Designing a minibinder for a DUF2249 protein

The target is a DUF2249 domain-containing protein from Bdellovibrionales.

Target sequence: MKEFVIEAQKIEPMHRHSYIFESFDNLEGGDSLVIVNNHDPLPLLRQFGESRPNQFVDEYLEKGPNVWKLRLTKKKKEGCCGFCE

Starting binder: SGEEERELRALIRSIVEDWVEYFMSELRRRGVVREEEAERLAREMQREIERLPMPGVEPERARRLVLEAAELYYEKARRRLQ

Modelled complex:
């Protein structure tokens, strides 16, 4: 399982959210994206919840005050089990 | 101090930038810009910023800096909706 780090403040504001979404979409299931920010990335997390419901698990690794880290883990699709034959 | 002031302005600007991008994303997704909805989202943004711990900063000063940053960035974002 791989973990990729994005320092949000190094990305131009207009491209920041789209770059992060593209990076998440390119993850394999079980891989993680860690957003490092200088403030609570709540606006980004809300946008993820609205656009990619049930596709990730979020976890704050650090909650400020100077450094915030939000990990988004892409869910694996459950494979067929005994019911699928 | 001057360094503390610069750090505060940079922090507030970063927060405002992210909330405005979220706000613009919502307006684009709905396809129609309604003034009432824009005001509601702006109030939510202001509330989120007011919840941030800012020791040593008077609330009026923080509010003024947020409004200054939001006004500049919001006008740029609104022009893109046209």
């Amino acid at each position: 399982m791989k973990e990729f780090v994005i320092e949000a403040q190094k990305i131009e504001p207009m491209h920041r959210h789209s770059y992060i979404f593209e990076s998440f979409d390119n993850l394999e299931g079980g891989d993680s994206l860690v957003i490092v920010n200088n403030h609570d990335p709540l606006p980004l997390l809300r946008q993820f919840g609205e656009s990619r419901p049930n596709q990730f698990v979020d976890e704050y690794l650090e909650k400020g005050p100077n450094v915030w880290k939000l990990r988004l883990t892409k869910k694996k699709k459950e494979g067929c089990c005994g019911f699928c034959e | 101090s001057g360094e503390e002031e610069r750090e505060l302005r940079a922090l507030i600007r970063s927060i405002v930038e992210d909330w405005v991008e979220y706000f613009m994303s919502e307006l684009r997704r709905r396809g129609v810009v309604r003034e009432e909805e824009a005001e509601r989202l702006a109030r939510e943004m202001q509330r989120e910023i007011e919840r941030l711990p800012m020791p040593g900063v008077e609330p009026e000063r923080a509010r003024r800096l947020v409004l200054e940053a939001a006004e500049l960035y919001y006008e740029k974002a609104r022009r893109r909706l046209q």

All structures and binding outcomes here are a model's predictions, and none is an experimental measurement.

Q: With the starting binder as the baseline, what happens on swapping Leu11 to Met in its first helix?

A: The mutant comes out behind in the prediction. Leu11 rests against the target's Asn38, and with Met the model cannot place the binder reliably. Branched leucine may fit this spot better than flexible methionine.

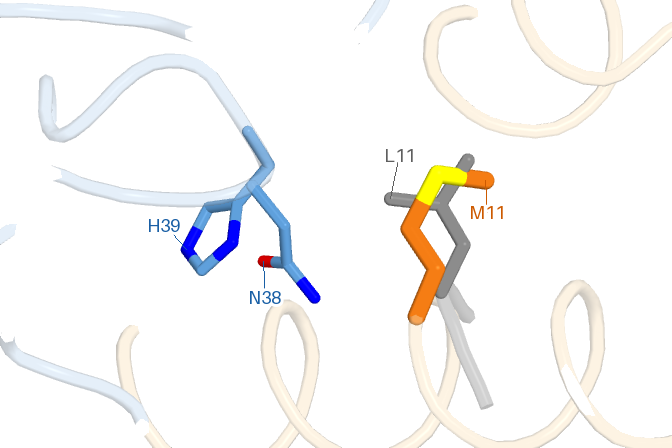
Leu11 to Met, with the old side chain in gray, the new one in orange, and target Asn38 and His39 in blue. Here and below, any dashes link polar atoms that lie close in one sampled model; the discussion ignores those that don't recur across predictions.

Q: How does the binder fare with Glu26 to Arg, Glu48 to Met and Ala77 to Val, one swap in each helix?

A: It comes out ahead in the prediction and becomes the baseline. Glu26 puts a negative charge near the target's Glu50, a likely repulsion that Arg removes, though it only grazes that residue. Met48 trades a salt bridge to target Arg46 for a faint contact, and position 77 has no lasting contact either way. No single swap can take the credit.

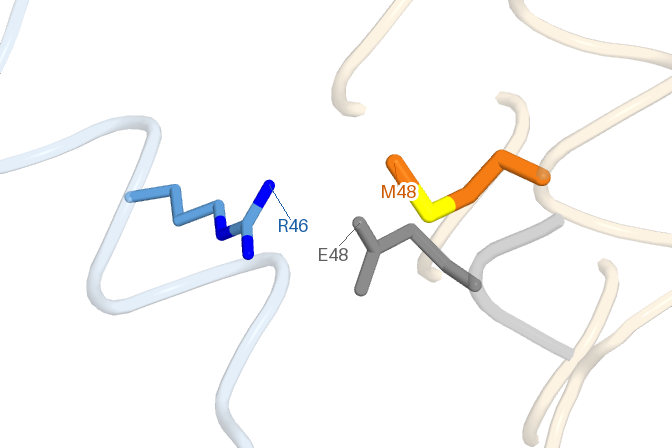
Glu48 to Met beside target Arg46.

Q: What does Trp19 to Ala do in the first helix?

A: It is predicted to be very harmful. Trp19 lies against the target's Leu42, Pro43 and Arg46, and the mutant has no dependable binding position. A methyl group probably cannot cover the surface that the large ring buries.

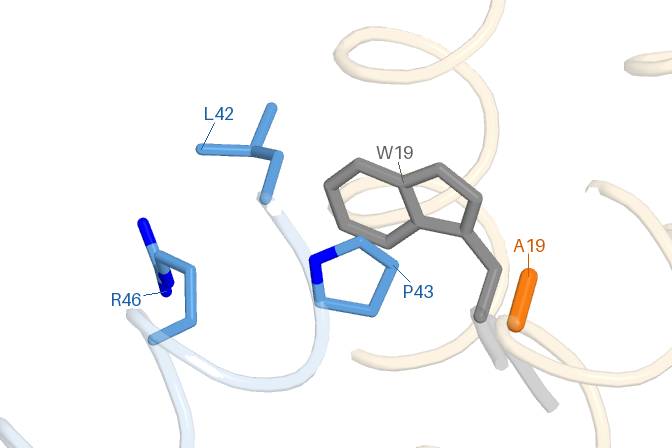
Trp19 to Ala, with target Leu42, Pro43 and Arg46.

Q: And its neighbor, Asp18 to Trp?

A: By the model, this mutant is far less likely to bind. Asp18 forms a salt bridge with the target's Arg16, hydrogen bonds to its His39 and touches its Pro43. With Trp the placement becomes uncertain, plausibly because a bulky ring cannot reproduce the carboxylate's polar interactions.

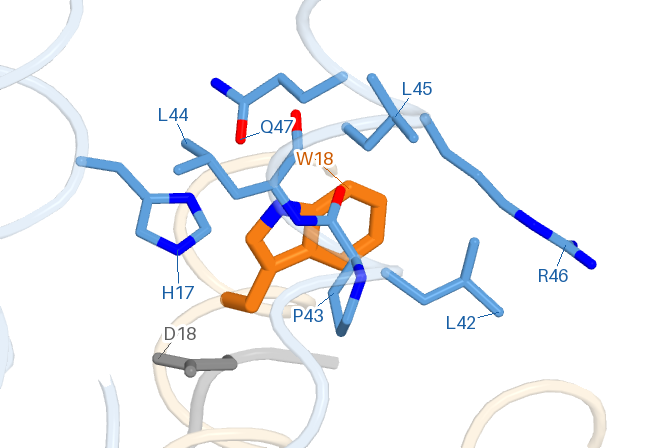
Asp18 to Trp, overlaid on the baseline pose near target His17, Leu42, Pro43 and Arg46.

Q: What follows from Tyr22 to Gln, a turn further along the helix?

A: The mutant falls far behind in the prediction. Tyr22 spans the target's Pro43, Arg46, Gln47 and Glu50, and hydrogen bonds to that glutamate. Gln can also hydrogen bond but lacks the broad aromatic face, which may be why no convincing complex emerges.

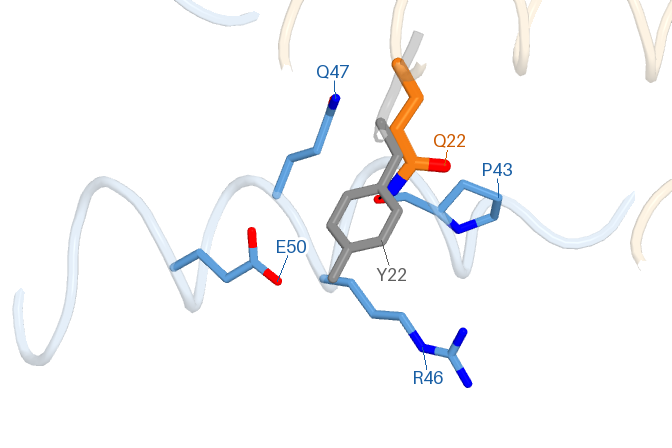
Tyr22 to Gln, with target Pro43, Arg46, Gln47 and Glu50.

Q: What is the effect of Glu35 to Arg in the second helix?

A: The swap is predicted to be helpful and joins the baseline. Neither side chain keeps a contact with the target. Elsewhere, binder Leu11 gains a contact with target His39, while binder Glu17 loses one with target Pro13. These shifts do not clearly explain the gain.

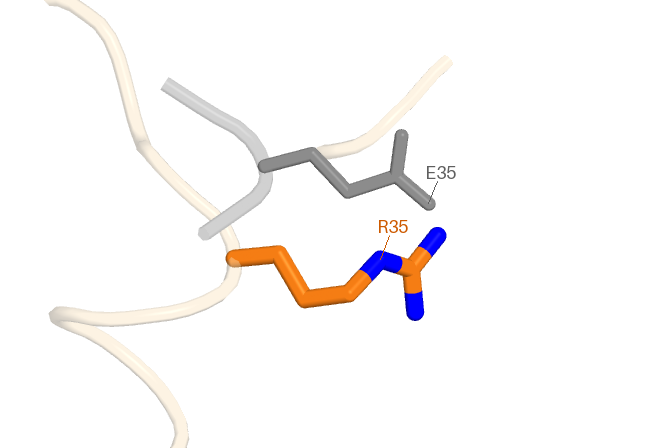
Glu35 to Arg, with no target residue near enough to draw.

Q: How does Tyr22 to Thr compare with this baseline?

A: It is much less likely to bind, by the model, which finds no trustworthy arrangement for the pair. Threonine retains a hydroxyl but is presumably too short to stretch, as tyrosine does, from the target's Pro43 to its Glu50.

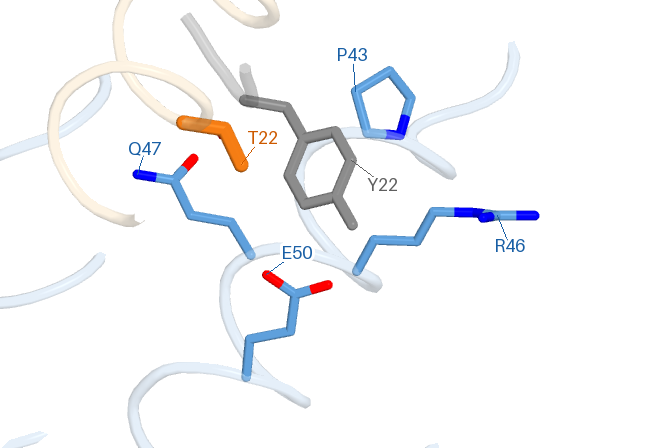
Tyr22 to Thr, overlaid on the baseline pose with target Pro43, Arg46, Gln47 and Glu50.

Q: What about Ile15 to His in the first helix?

A: The prediction puts this mutant far behind. Ile15 sits against the target's His39, and after the swap the binder's position is in doubt. A polar imidazole seems a poor substitute for a hydrocarbon surface against that ring.

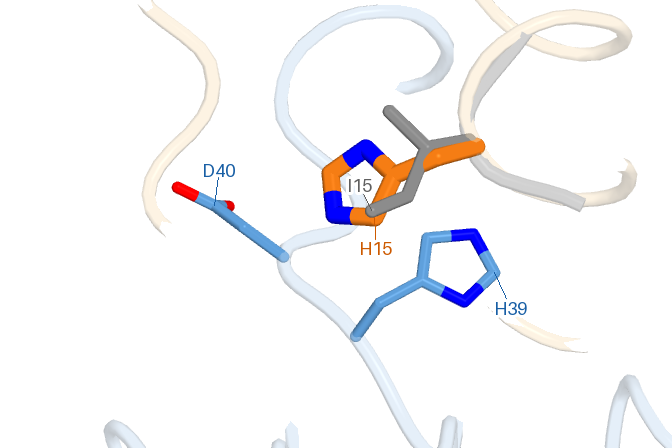
Ile15 to His beside target His39 and Asp40.

Q: Where does Asp18 to Thr leave the binder?

A: Far behind in the prediction. In this baseline Asp18 hydrogen bonds to the target's His39 and contacts its Pro43, whereas the mutant has no settled placement. Being small and polar is apparently not enough here.

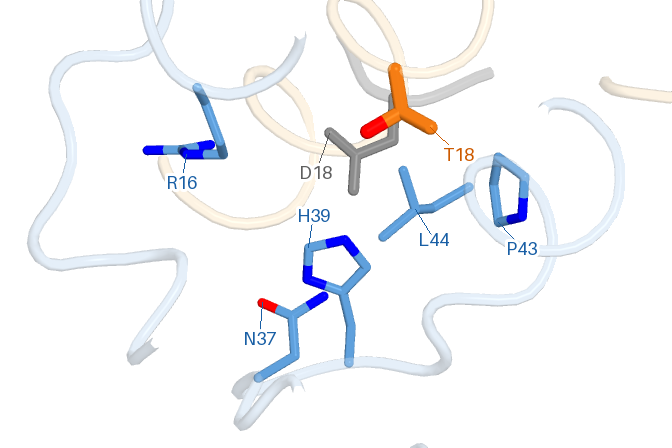
Asp18 to Thr, overlaid on the baseline pose near target Arg16, His39 and Pro43.

Q: What happens with Pro55 to Glu, in a loop of the binder?

A: The mutant comes out far ahead in the prediction and is the new baseline. Position 55 holds no steady contact before or after, but the interface shifts. Binder Glu44 gains a salt bridge to target Arg46, which loses its contact with binder Trp19. Binder Arg29 and Met48 settle against target Glu50 and Asp40, respectively. Removing a rigid proline may let the helices seat differently.

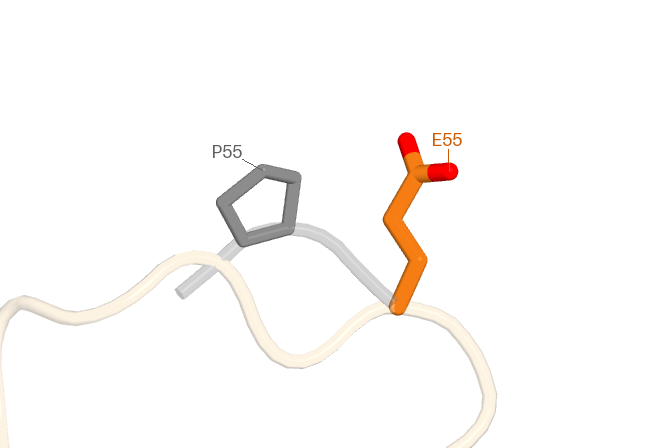
Pro55 to Glu, with no target residue within drawing range.

Q: How does Asp18 to Ser fare?

A: It is predicted to be severely harmful. Asp18 now touches the target's His17 and Pro43 and still hydrogen bonds to its His39, while the Ser mutant cannot be placed with confidence. Together with Trp and Thr, this suggests that the site depends on aspartate's particular shape and charge.

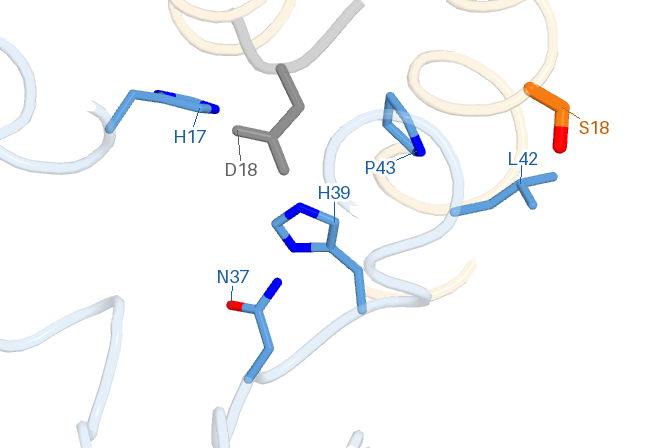
Asp18 to Ser, overlaid on the baseline pose near target His17, His39 and Pro43.

Q: What does Met48 to Ile do in the second helix?

A: By the model, binding becomes far less likely. Met48 reaches the target's Asp40 and Leu42, but Ile keeps no stable contact. Binder Arg26 also loses a salt bridge to target Glu50, and binder Arg29 its close fit there. Renewed contacts from binder Asp18 to target Arg16 and binder Trp19 to target Arg46 do not compensate. Both residues are hydrophobic, so methionine's longer, unbranched chain is probably what matters.

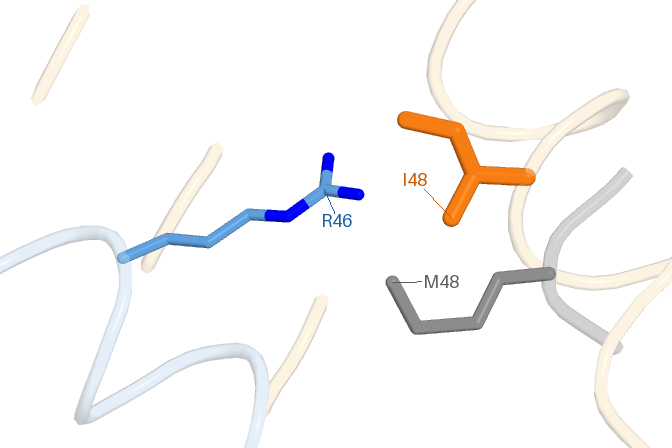
Met48 to Ile, shown with target Arg46.

Q: What comes of combining Glu17 to Gln, Tyr22 to Glu and Ser25 to Thr in the first helix?

A: The mutant lands far behind in the prediction, without a reliable bound position. In the baseline, Glu17 only brushes target Pro13 and Arg16, Ser25 meets target Gln47, and Tyr22 makes its broad contact. Replacing that ring with a negative charge near target Glu50 is a plausible cause, but the swaps are not tested separately.

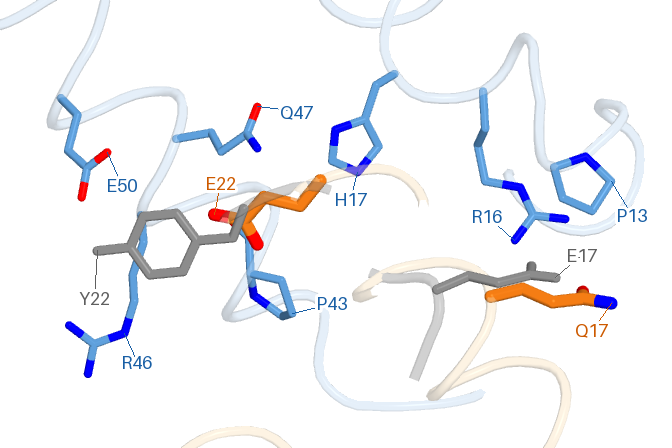
Tyr22 to Glu and Glu17 to Gln, with target residues including Pro13, Arg16, Arg46 and Glu50.

Q: How does Tyr22 to Gln do now that the baseline carries Arg35 and Glu55?

A: Again it is predicted to be very harmful, and the model is unsure where the binder sits. The gains elsewhere do not seem to replace tyrosine's fit against the target helix or its hydrogen bond to target Glu50.

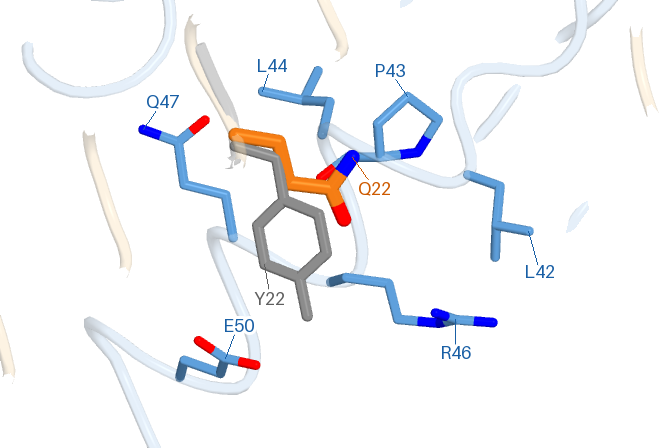
Tyr22 to Gln, overlaid on the baseline pose near target Pro43, Arg46, Gln47 and Glu50.

Q: And Tyr22 to Thr on this same baseline?

A: It too comes out far behind in the prediction, although this time its contacts can be read. Thr22 hydrogen bonds to the backbone of target Pro43, and both touches and hydrogen bonds to target Gln47. Binder Asp18 and Arg30 gain salt bridges to target Arg16 and Glu50, respectively. Yet position 22 no longer reaches target Arg46 or Glu50, suggesting that added polar bonds cannot make up for the missing tyrosine.

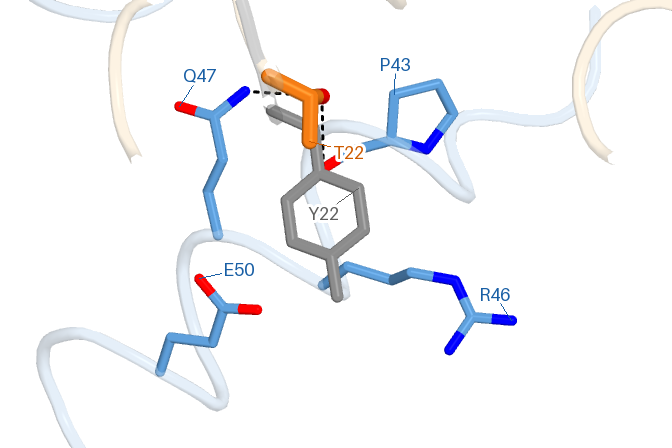
Tyr22 to Thr among target Pro43, Arg46, Gln47 and Glu50.

Q: What is the result of Arg26 to Glu, Arg30 to Lys and Met48 to Glu together?

A: The mutant is less likely to bind, by the model. At position 26, a salt bridge with target Glu50 gives way to a pairing of like charges, and Lys30 loses arginine's faint contact with the same residue. Glu48 only skims target His39 and Asp40, where Met fits against target Asp40 and Leu42. Repulsion from the two target acids may contribute, though each swap's share is unknown.

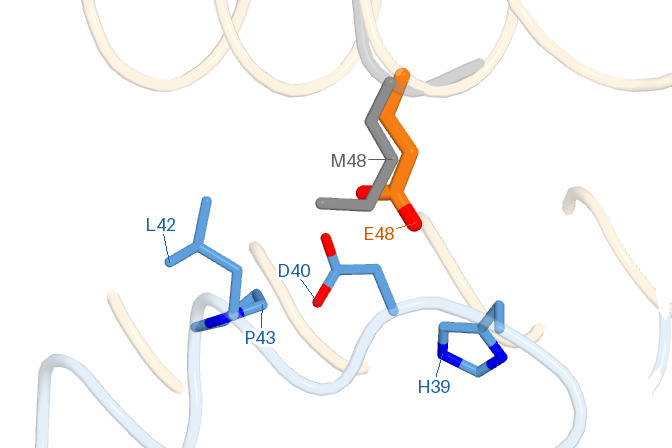
Met48 to Glu, with target His39, Asp40, Leu42 and Pro43.

Q: What does Arg28 to Glu do in the first helix?

A: It is predicted to be harmless, coming out about level, and the baseline keeps Arg. Arg28 scarcely reaches the target's Gln47 and Glu makes no lasting contact, so this position seems to contribute little.

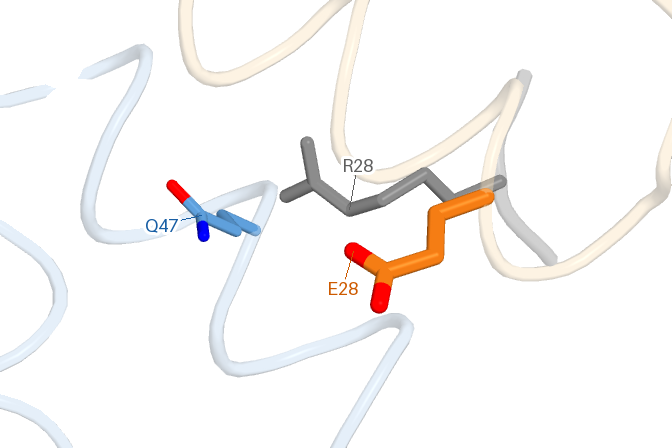
Arg28 to Glu, shown with target Gln47.

The best design overall carries Glu26 to Arg, Glu35 to Arg, Glu48 to Met, Pro55 to Glu and Ala77 to Val. It comes out far ahead of the start in the prediction, with a confidently modelled interface.

Final binder: SGEEERELRALIRSIVEDWVEYFMSRLRRRGVVRREEAERLAREMQRMIERLPMEGVEPERARRLVLEAAELYYEKVRRRLQ

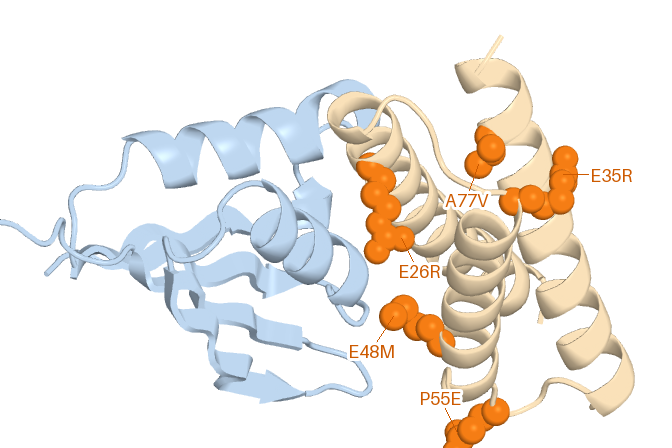
The final complex, with the target in pale blue, the binder in pale orange and the side chains that differ from the start as orange spheres.

The predictions favor a binder whose first helix carries most of the interface. It needs branched hydrophobic Leu11 and Ile15 against target Asn38 and His39, and Asp18 to hydrogen bond with that histidine. The aromatic Trp19 and Tyr22 cover target Pro43, with the tyrosine extending to target Glu50.

Around this core, the favored design pairs opposite charges: binder Arg26 and Arg29 with target Glu50, and binder Glu44 with target Arg46. Long, uncharged Met48 suits target Asp40 and Leu42. The model also prefers Arg35 and especially Glu55 in the binder, though neither has a steady target contact. The predictions argue against shrinking either aromatic residue, replacing Asp18, putting histidine at position 15 or shortening Met48 to a branched residue, and, less certainly, against placing acids opposite the target's Asp40 and Glu50.